Scientist: The target is a bacterial Tyr recombinase domain-containing protein.

Target sequence: MKVRAFHDNAQGVLPMNVVLTAEEARQLVGAVDPGQPFAQRDRALLVFALHTGLRVSELSGLDVRHVADRGEPRQTLHLPAELGKGGRARLIPLNDTARKCVRVLLGFNAARGFGVAPECPLFVNRFHRRLSVRDIQRLVKALREAAGLDVPATPHSLRHTFGTRLMEATNNLRVCQAVLGHARLSTTEIYTHPSRELVAASVARLAR

Starting minibinder: MDDFDDEEDREEVEEQFNEISADMSPEDARIARRLMDKIAANGNLTAEEQAELERLRAKYGEAVMYLMLRVLTI

This is the structural model for those sequences.
């Protein structure tokens, strides 16, 4: 049985049992069977989630236009208000790893005839439709089981893992708030919020 | 949108809050609860609330920040 990653609660503990270690994340991604027809999509979905911190509903809702322009991955994901929690649009930096996932997904979709027009879903199921929240939950559960993970990994675990990594890299909750999609700062606090450049640089550090 | 894991996540956050706040003064525990609830409601912390959070971090350690991060990722 693997020991869960945590610190003592009173002395700077990390979130318990929903944050994957680097090894657990590698095991989860590595459980994707490369011989399966949807292996490229599944691997790219997991890695993209780990490098963007998107909620499962946001992943399901992505269209090509949110992550690419004229076939080229964007530097910044444009999440529209209708997908974001609280009904607010936000901009999420795409690091090198996340952009590689977009290239893989576009290539995969094109090869299968699913479509790569701006309004097409980014993640597509075998019936040529948008991959649902439930489909993503089932995928993660199946891969957790195939990997033999002791922790109950879910799509939320991927977001929690991203957030923890970003916090560890930056020690800056403001950067984490900006990336993870919480409400914008008030006008009186505008000079204390992180710049778009700082936010982008912070997410870029996770690609290594 | 929300899946069935949200309730489990909220329960885990409550456990962590109870553990961390057990060593806090009653006033500091009330402040921490207020900050946590505002983050959970997708609200921005004011400059004053940010300063309160940094004071709690300095006094009680990094666990306070990781609790707020956990709430942020729900």
């Amino acid at each position: 049985m693997k020991v869960r990653a945590f610190h003592d609660n009173a002395q700077g503990v990390l979130p318990m049992n929903v944050v994957l270690t680097a090894e657990e994340a590698r095991q989860l991604v590595g459980a994707v069977d490369p011989g399966q027809p949807f292996a490229q999509r599944d691997r790219a979905l997991l890695v993209f989630a780990l490098h963007t911190g998107l909620r499962v509903s946001e992943l399901s809702g992505l269209d090509v236009r949110h992550v690419a322009d004229r076939g080229e991955p964007r530097q910044t994901l444009h999440l529209p208000a209708e997908l974001g929690k609280g009904g607010r649009a936000r901009l999420i930096p795409l690091n090198d790893t996340a952009r590689k996932c977009v290239r893989v997904l576009l290539g995969f979709n094109a090869a299968r005839g699913f479509g790569v027009a701006p309004e097409c879903p980014l993640f597509v199921n075998r019936f040529h439709r948008r991959l649902s929240v439930r489909d993503i939950q089932r995928l993660v559960k199946a891969l957790r089981e195939a990997a033999g993970l002791d922790v109950p990994a879910t799509p939320h675990s991927l977001r929690h893992t991203f957030g923890t990594r970003l916090m560890e890299a930056t020690n800056n909750l403001r950067v984490c708030q900006a990336v993870l999609g919480h409400a914008r700062l008030s006008t009186t606090e505008i000079y204390t919020h992180p710049s778009r450049e700082l936010v982008a640089a912070s997410v870029a550090r996770l690609a290594r | 949108m929300d899946d069935f894991d949200d309730e489990e996540d909220r329960e885990e956050v409550e456990e962590q809050f109870n553990e961390i706040s057990a060593d806090m003064s009653p006033e500091d525990a009330r402040i921490a609860r207020r900050l946590m609830d505002k983050i959970a409601a997708n609200g921005n912390l004011t400059a004053e609330e940010q300063a309160e959070l940094e004071r709690l971090r300095a006094k009680y350690g990094e666990a306070v920040m990781y609790l707020m991060l956990r709430v942020l990722t729900i």

Everything said here about structures and binding comes from computed predictions, not measurements.

The first step makes the binder substitutions D3E and E62D. What happens?

Colleague: Predicted affinity is about the same, so the starting design remains the current lead. Position 3, in helix 1, has no steady target contact with either side chain. In helix 4, D62 rests against target M1, which E62 does not, but this brings no evident benefit.

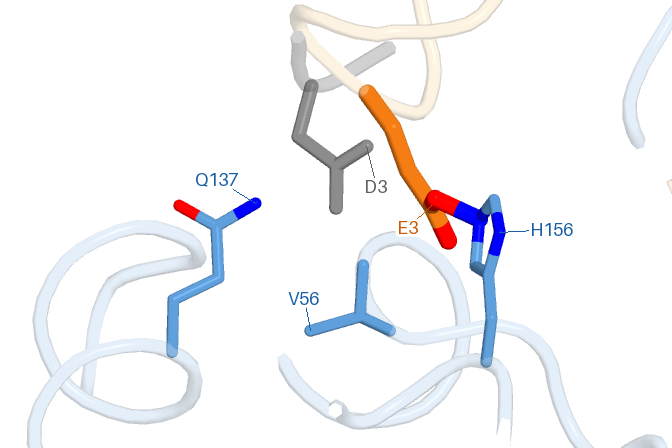
D3E near target V56, Q137 and H156, with the old side chain gray, the new one orange and target residues blue. Here and below, any dashes link polar atoms that lie close in one sampled model; only those that persist from model to model count as bonds in the text.

Scientist: What about N42K, in helix 2?

Colleague: It ranks about level and is not kept. N42 hydrogen-bonds to target H182 and lies against it. Lysine keeps the packing, loses that bond and gains a backbone hydrogen bond with target A183. It also brings a positive charge near target R55, so gains and costs may cancel.

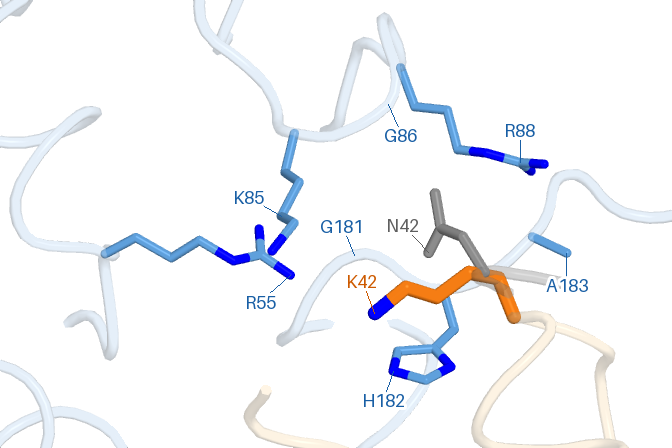
N42K with target R55, H182 and A183.

Scientist: And D5E together with A47D?

Colleague: Predicted affinity increases, making this the current lead. In helix 1, the longer E5 settles against target H156, which D5 only grazes. In helix 3, A47 has no steady contact, whereas D47 forms a salt bridge with target R174 and packs against T192. Pairing opposite charges plausibly helps, but either substitution could contribute.

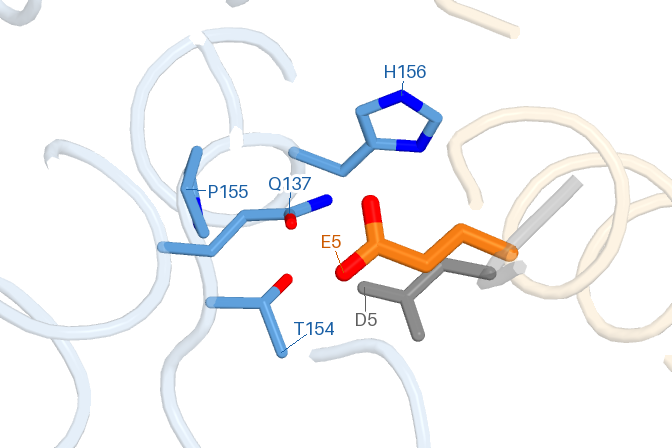
D5E beside target P155 and H156.

Scientist: How do T46G and R70K fare?

Colleague: The modelled interaction is essentially unchanged, and the lead stays. Loop position 46 bonds to target R174 through its backbone, which glycine can also do. In helix 4, R70 rests on target H160, while K70 only brushes H160 and V18. Binder N42 and N44 lose some packing too, at no apparent cost.

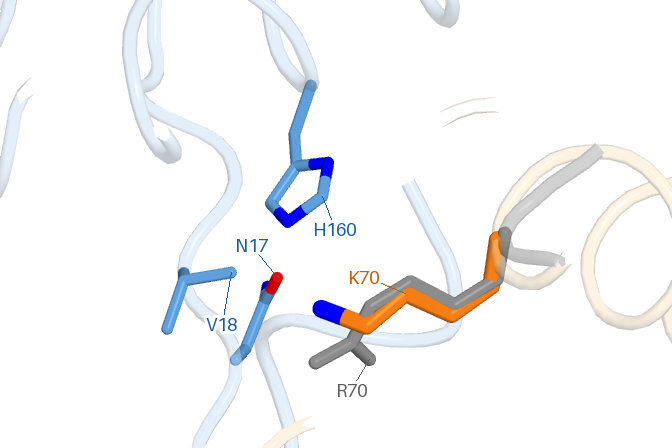
R70K near target N17, V18 and H160.

Scientist: Next come F4N and E8L, both in helix 1.

Colleague: The ranking holds steady, so neither is adopted. Position 4 has no lasting target contact before or after, and L8 merely skims target L14 and P15, where E8 has no steady partner. A hydrophobic side chain probably offers little when so lightly engaged.

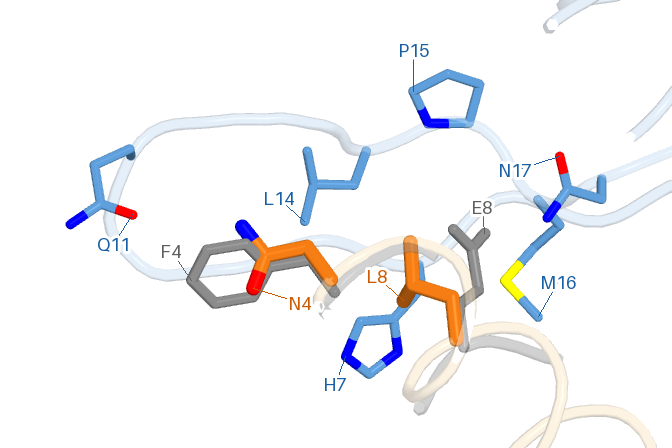
E8L and F4N near target L14, P15 and M16.

Scientist: What do Q50N and T73V do?

Colleague: This design is predicted to bind better and becomes the current lead. Position 50, in helix 3, stays in light contact with target R174. In helix 4, V73 keeps the backbone hydrogen bond to target R159, gives up threonine's bond to H160, and packs against both residues. Replacing a hydroxyl with a methyl may suit their carbon-rich surfaces, though the pairing leaves the credit unsettled. Binder Y66 and L69 also gain packing, on target M167 and L173 respectively.

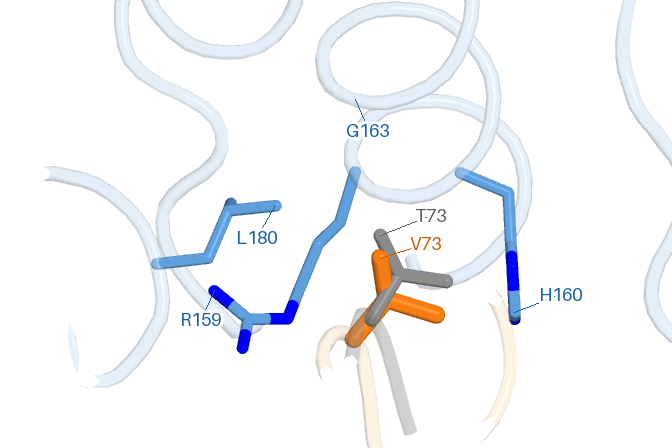
T73V with target R159, H160 and L180.

Scientist: Now R70E with L72R, both in helix 4?

Colleague: Predicted affinity decreases sharply, and the pair is dropped. No reliable binding arrangement emerges. In the lead, R70 hardly reaches target N17, while L72 nestles against target C176, Q177 and L180 and bonds to R159 through its backbone. A long, charged arginine in that leucine's place is the likelier problem, although the charge reversal at 70 could matter too.

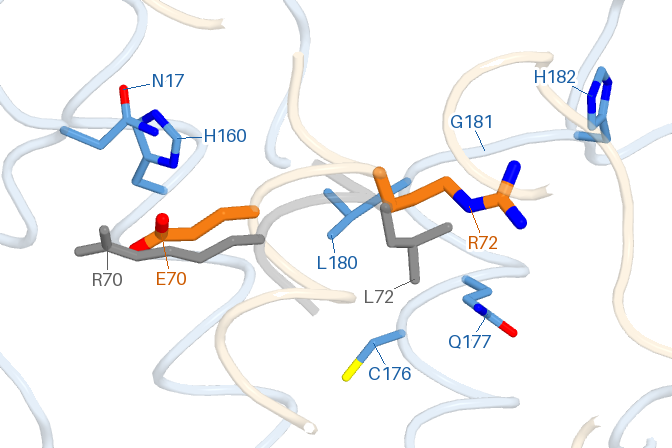
L72R and R70E with target N17, H160, C176, Q177 and L180.

Scientist: What follows from E8Q and V73S?

Colleague: The modelled interaction gets weaker, so the lead is retained. The binder shifts, and position 8 trades packing on target P15 for M16. S73 keeps the backbone bond to target R159 and the contact with H160, but loses valine's packing on R159. The contacts of binder Y66 with target M167 and binder L69 with target L173 also go. Serine may be too small and polar here, though it is not tested alone.

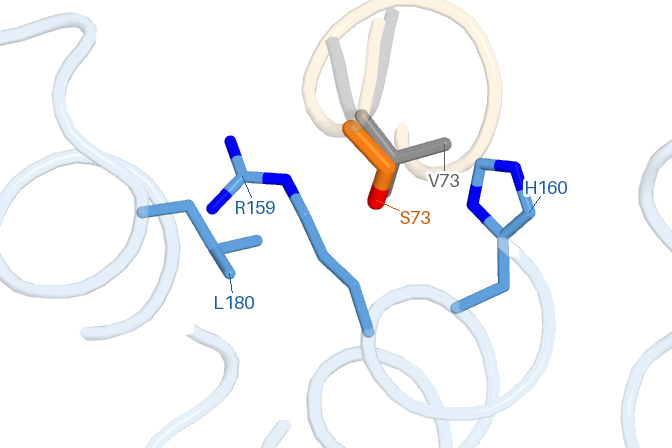
V73S beside target R159, H160 and L180.

Scientist: And R70A by itself?

Colleague: It ranks higher and takes over as the current lead. R70 only grazes target N17, and A70 just grazes M16. The binder shifts, losing the hydrogen bond from its R57 to target N171 and some packing by its M65 and L69. These contacts do not explain the gain, but they suggest the arginine is dispensable.

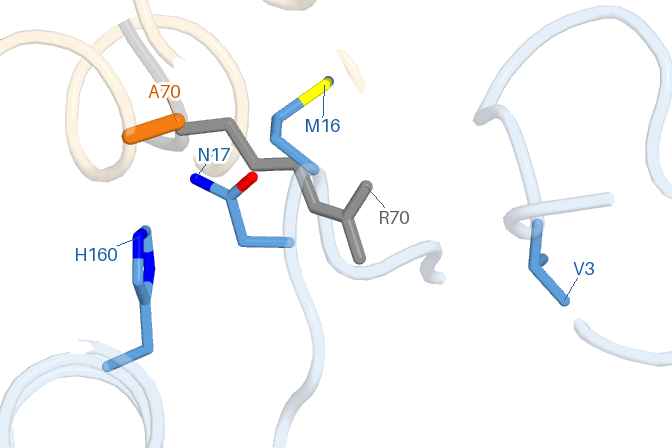
R70A near target M16, N17 and H160.

Scientist: How about D9A with I39L?

Colleague: Predicted affinity is higher, and both are carried forward. In helix 1, D9 hydrogen-bonds to target N17 and packs against it, while A9 has no steady contact. In helix 2, L39 sits against target Q177, which I39 only brushes. Binder L45 gains a backbone bond to Q177, and binder D47 gains packing on target Y191 and T192, although binder N42, G43 and V73 lose contacts. Leucine's different branching may seat this region better, but its share cannot be separated.

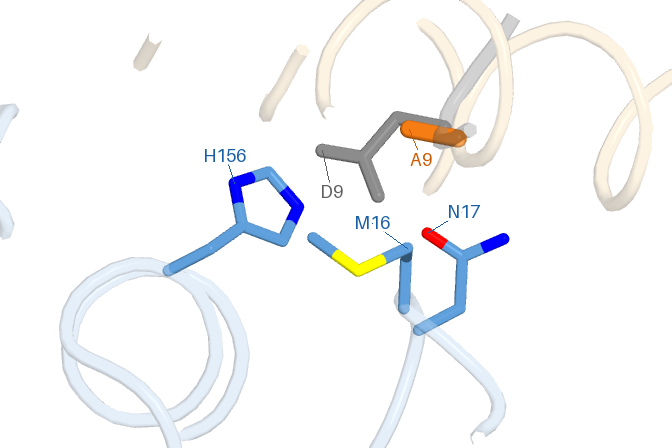
D9A near target M16, N17 and H156.

Scientist: Then G43A and L69W?

Colleague: The variant ranks far lower, has no dependable docked structure, and is set aside. In the lead, loop residue G43 lightly touches target Q177, G181 and H182. L69, in helix 4, fits against target G163, T164, M167, L173 and C176. Tryptophan may be too bulky for that largely nonpolar patch, and losing glycine could also strain the loop.

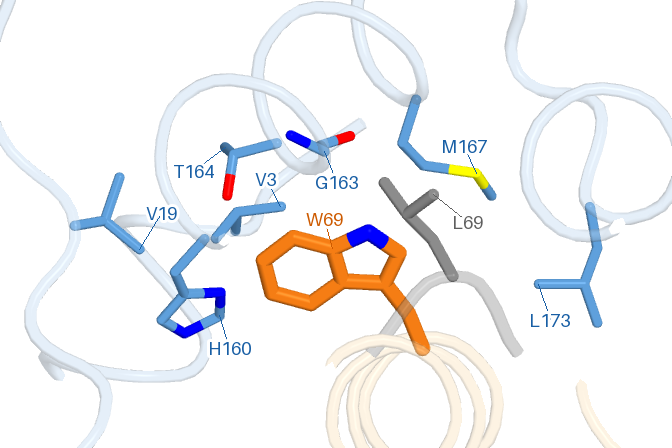
L69W with target G163, T164, M167 and L173.

Scientist: What does M65P do to helix 4's contacts and to the ranking?

Colleague: Predicted binding is much the same, and the lead keeps M65. Methionine lies against target M167 and L173, while proline retains only M167. Binder N44 and L45 pick up contacts with target A183 and Q177 respectively. Proline often disrupts helices, but may be tolerated this close to the helix's start.

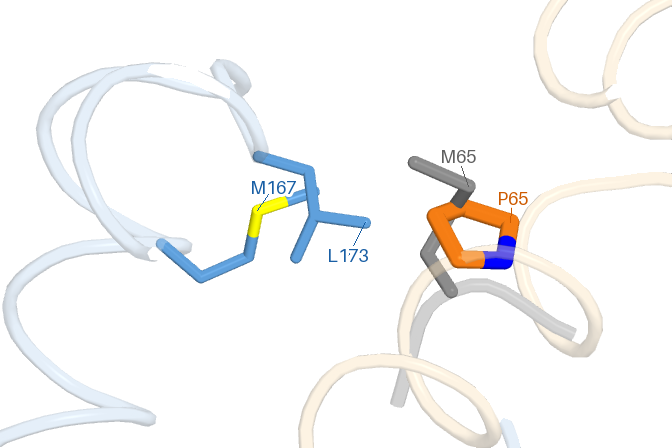
M65P beside target M167 and L173.

Scientist: What about A41V with L69F?

Colleague: The modelled interaction gets much weaker, so both are discarded. In helix 2, V41 just reaches target H182, where A41 has no steady contact. F69 still packs against target G163, T164, M167 and C176 but loses L173, and binder I74 loses its backbone bond to target K85. A flat ring may fit less well than branched leucine, so hydrophobicity alone may not suffice. A41V could share the blame.

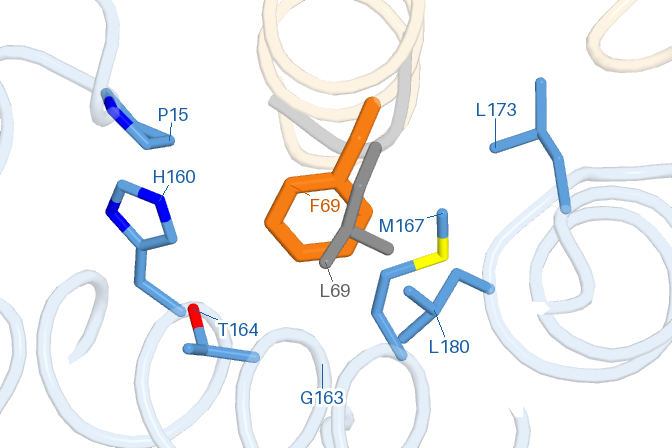
L69F among target G163, T164, M167 and L173.

Scientist: And T46D plus L72W?

Colleague: Predicted affinity is far lower, with no trustworthy placement on the target, and the lead stands. Binder T46 rests against target E189, so aspartate could bring like charges together. Tryptophan may also crowd target C176, Q177 and L180, where binder L72 fits. Either could account for the loss.

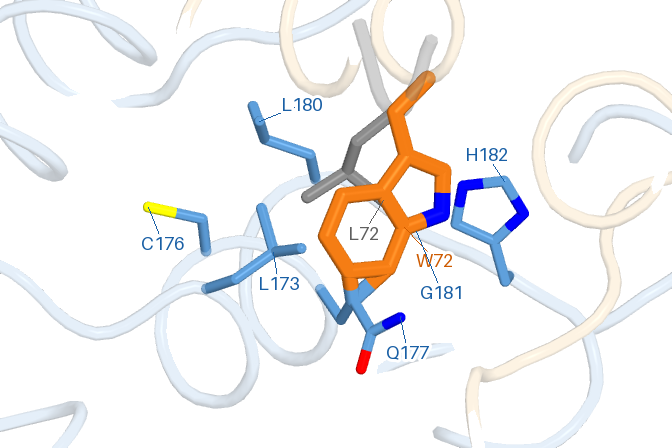
L72W with target C176, Q177 and L180.

Scientist: How does E19M with L69P turn out?

Colleague: It is predicted to bind much worse and is not taken forward. The complex has no convincing arrangement. E19, in helix 1, only skims target R4, so it seems to have little to lose. Proline at 69 would remove much of leucine's reach toward target M167, L173 and C176 and could kink helix 4, making it the stronger suspect.

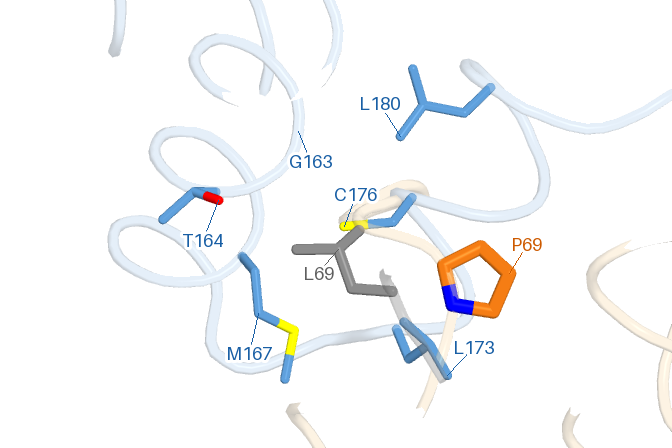
L69P, laid onto the earlier design's pose, with target G163, M167, L173 and C176.

Scientist: What happens with D47A and N50D, in helix 3?

Colleague: There is no real change in rank, so D47 and N50 stay. D47 has a salt bridge with target R174, hydrogen bonds to I190 and T192, and packing along I190 to T192. A47 merely brushes R174. Meanwhile D50 forms its own salt bridge with R174, replacing N50's packing there and its bond to target Q177. The binder shifts, gaining a salt bridge from its D6 to target K85 and losing one from its K38 to target E189. Relocating R174's acidic partner may compensate for the losses.

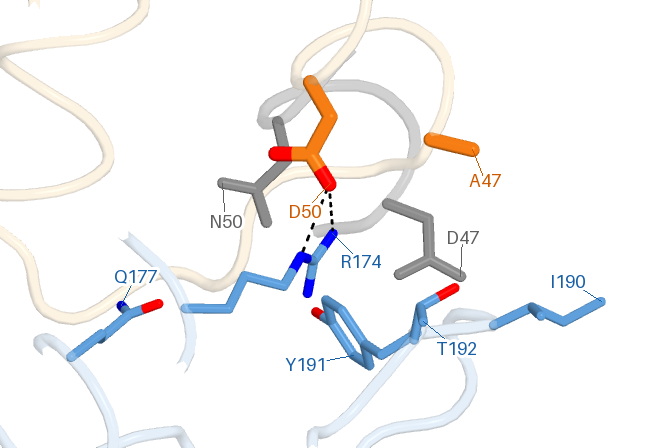
D47A and N50D with target R174, Q177, I190 and T192.

Scientist: And N44T with L69K?

Colleague: Predicted affinity drops steeply, and the lead is unchanged. In the loop, T44 packs against target Y191, whereas N44 only grazes Q177 and H182. K69 hydrogen-bonds to target H160 and T164 and still packs on G163 and T164, but leaves M167, L173 and C176. Polar bonds probably cannot repay that lost hydrophobic contact, although N44T is not isolated.

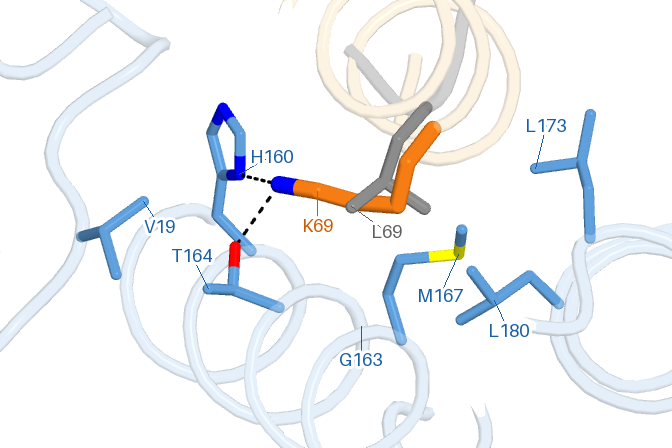
L69K with target H160, T164, M167 and L173.

Scientist: What about N44V alone?

Colleague: The modelled interaction gets stronger, and this becomes the current lead. In place of asparagine's glancing contacts with target Q177 and H182, valine packs against A183, L185 and Y191. Binder N42 also gains a backbone hydrogen bond with target R184 and packing on R184 and L185. A compact nonpolar side chain appears to suit this hydrophobic cluster in the target's loop.

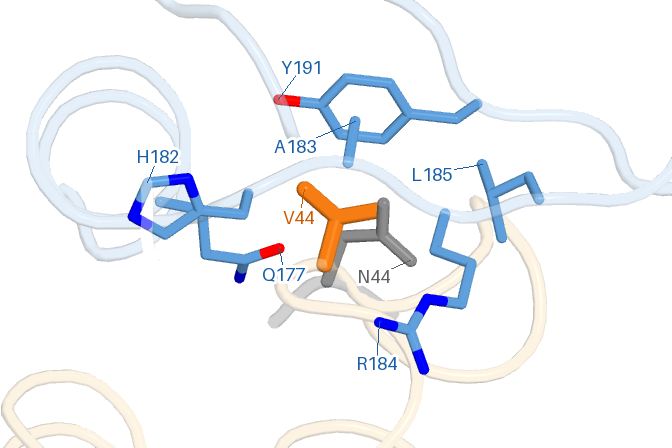
N44V with target A183, L185 and Y191.

Scientist: Which design is best overall?

Colleague: That last one, which ranks far higher than the start and has a confidently predicted interface. It carries D5E, D9A, I39L, A47D, Q50N, R70A, N44V and T73V.

Final minibinder: MDDFEDEEAREEVEEQFNEISADMSPEDARIARRLMDKLAANGVLTDEENAELERLRAKYGEAVMYLMLAVLVI

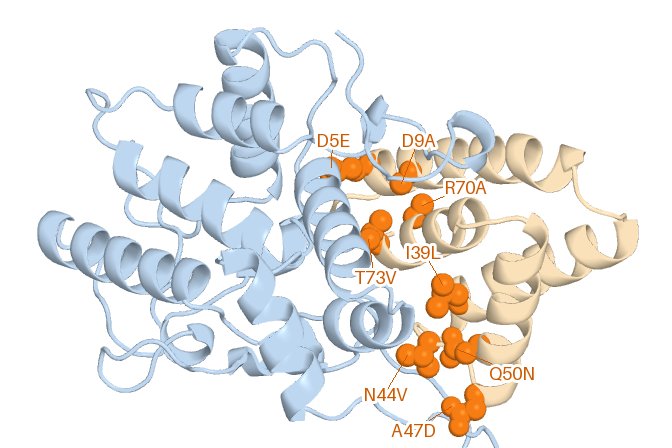
The whole final complex, with the target pale blue, the binder pale orange and side chains that differ from the start as orange spheres.

Scientist: So what does this target want from a binder?

Colleague: The predictions favor aliphatic packing from helix 4: L69 against target G163, T164, L173 and C176, L72 against target C176, Q177 and L180, and V73 against target H156, R159 and H160. Binder M65 and Y66 cover target M167, while the backbone of binder residues 72 to 74 bonds to target R159, R55 and K85.

They also favor valine at binder position 44, facing target A183, L185 and Y191, and an acidic partner for target R174, best supported at 47 though 50 may serve. Binder L39, L45 and N50 gather around target Q177. Alanine is preferred to arginine at 70, while the substitutions tried at 3, 4 and 62 make little difference.

The main things to avoid are aromatics, lysine or proline at 69 and arginine or tryptophan at 72, with serine at 73 a lesser risk. Each comes paired with another substitution, so individual blame is inferred, but every design that replaces L69 or L72 is predicted to bind far worse.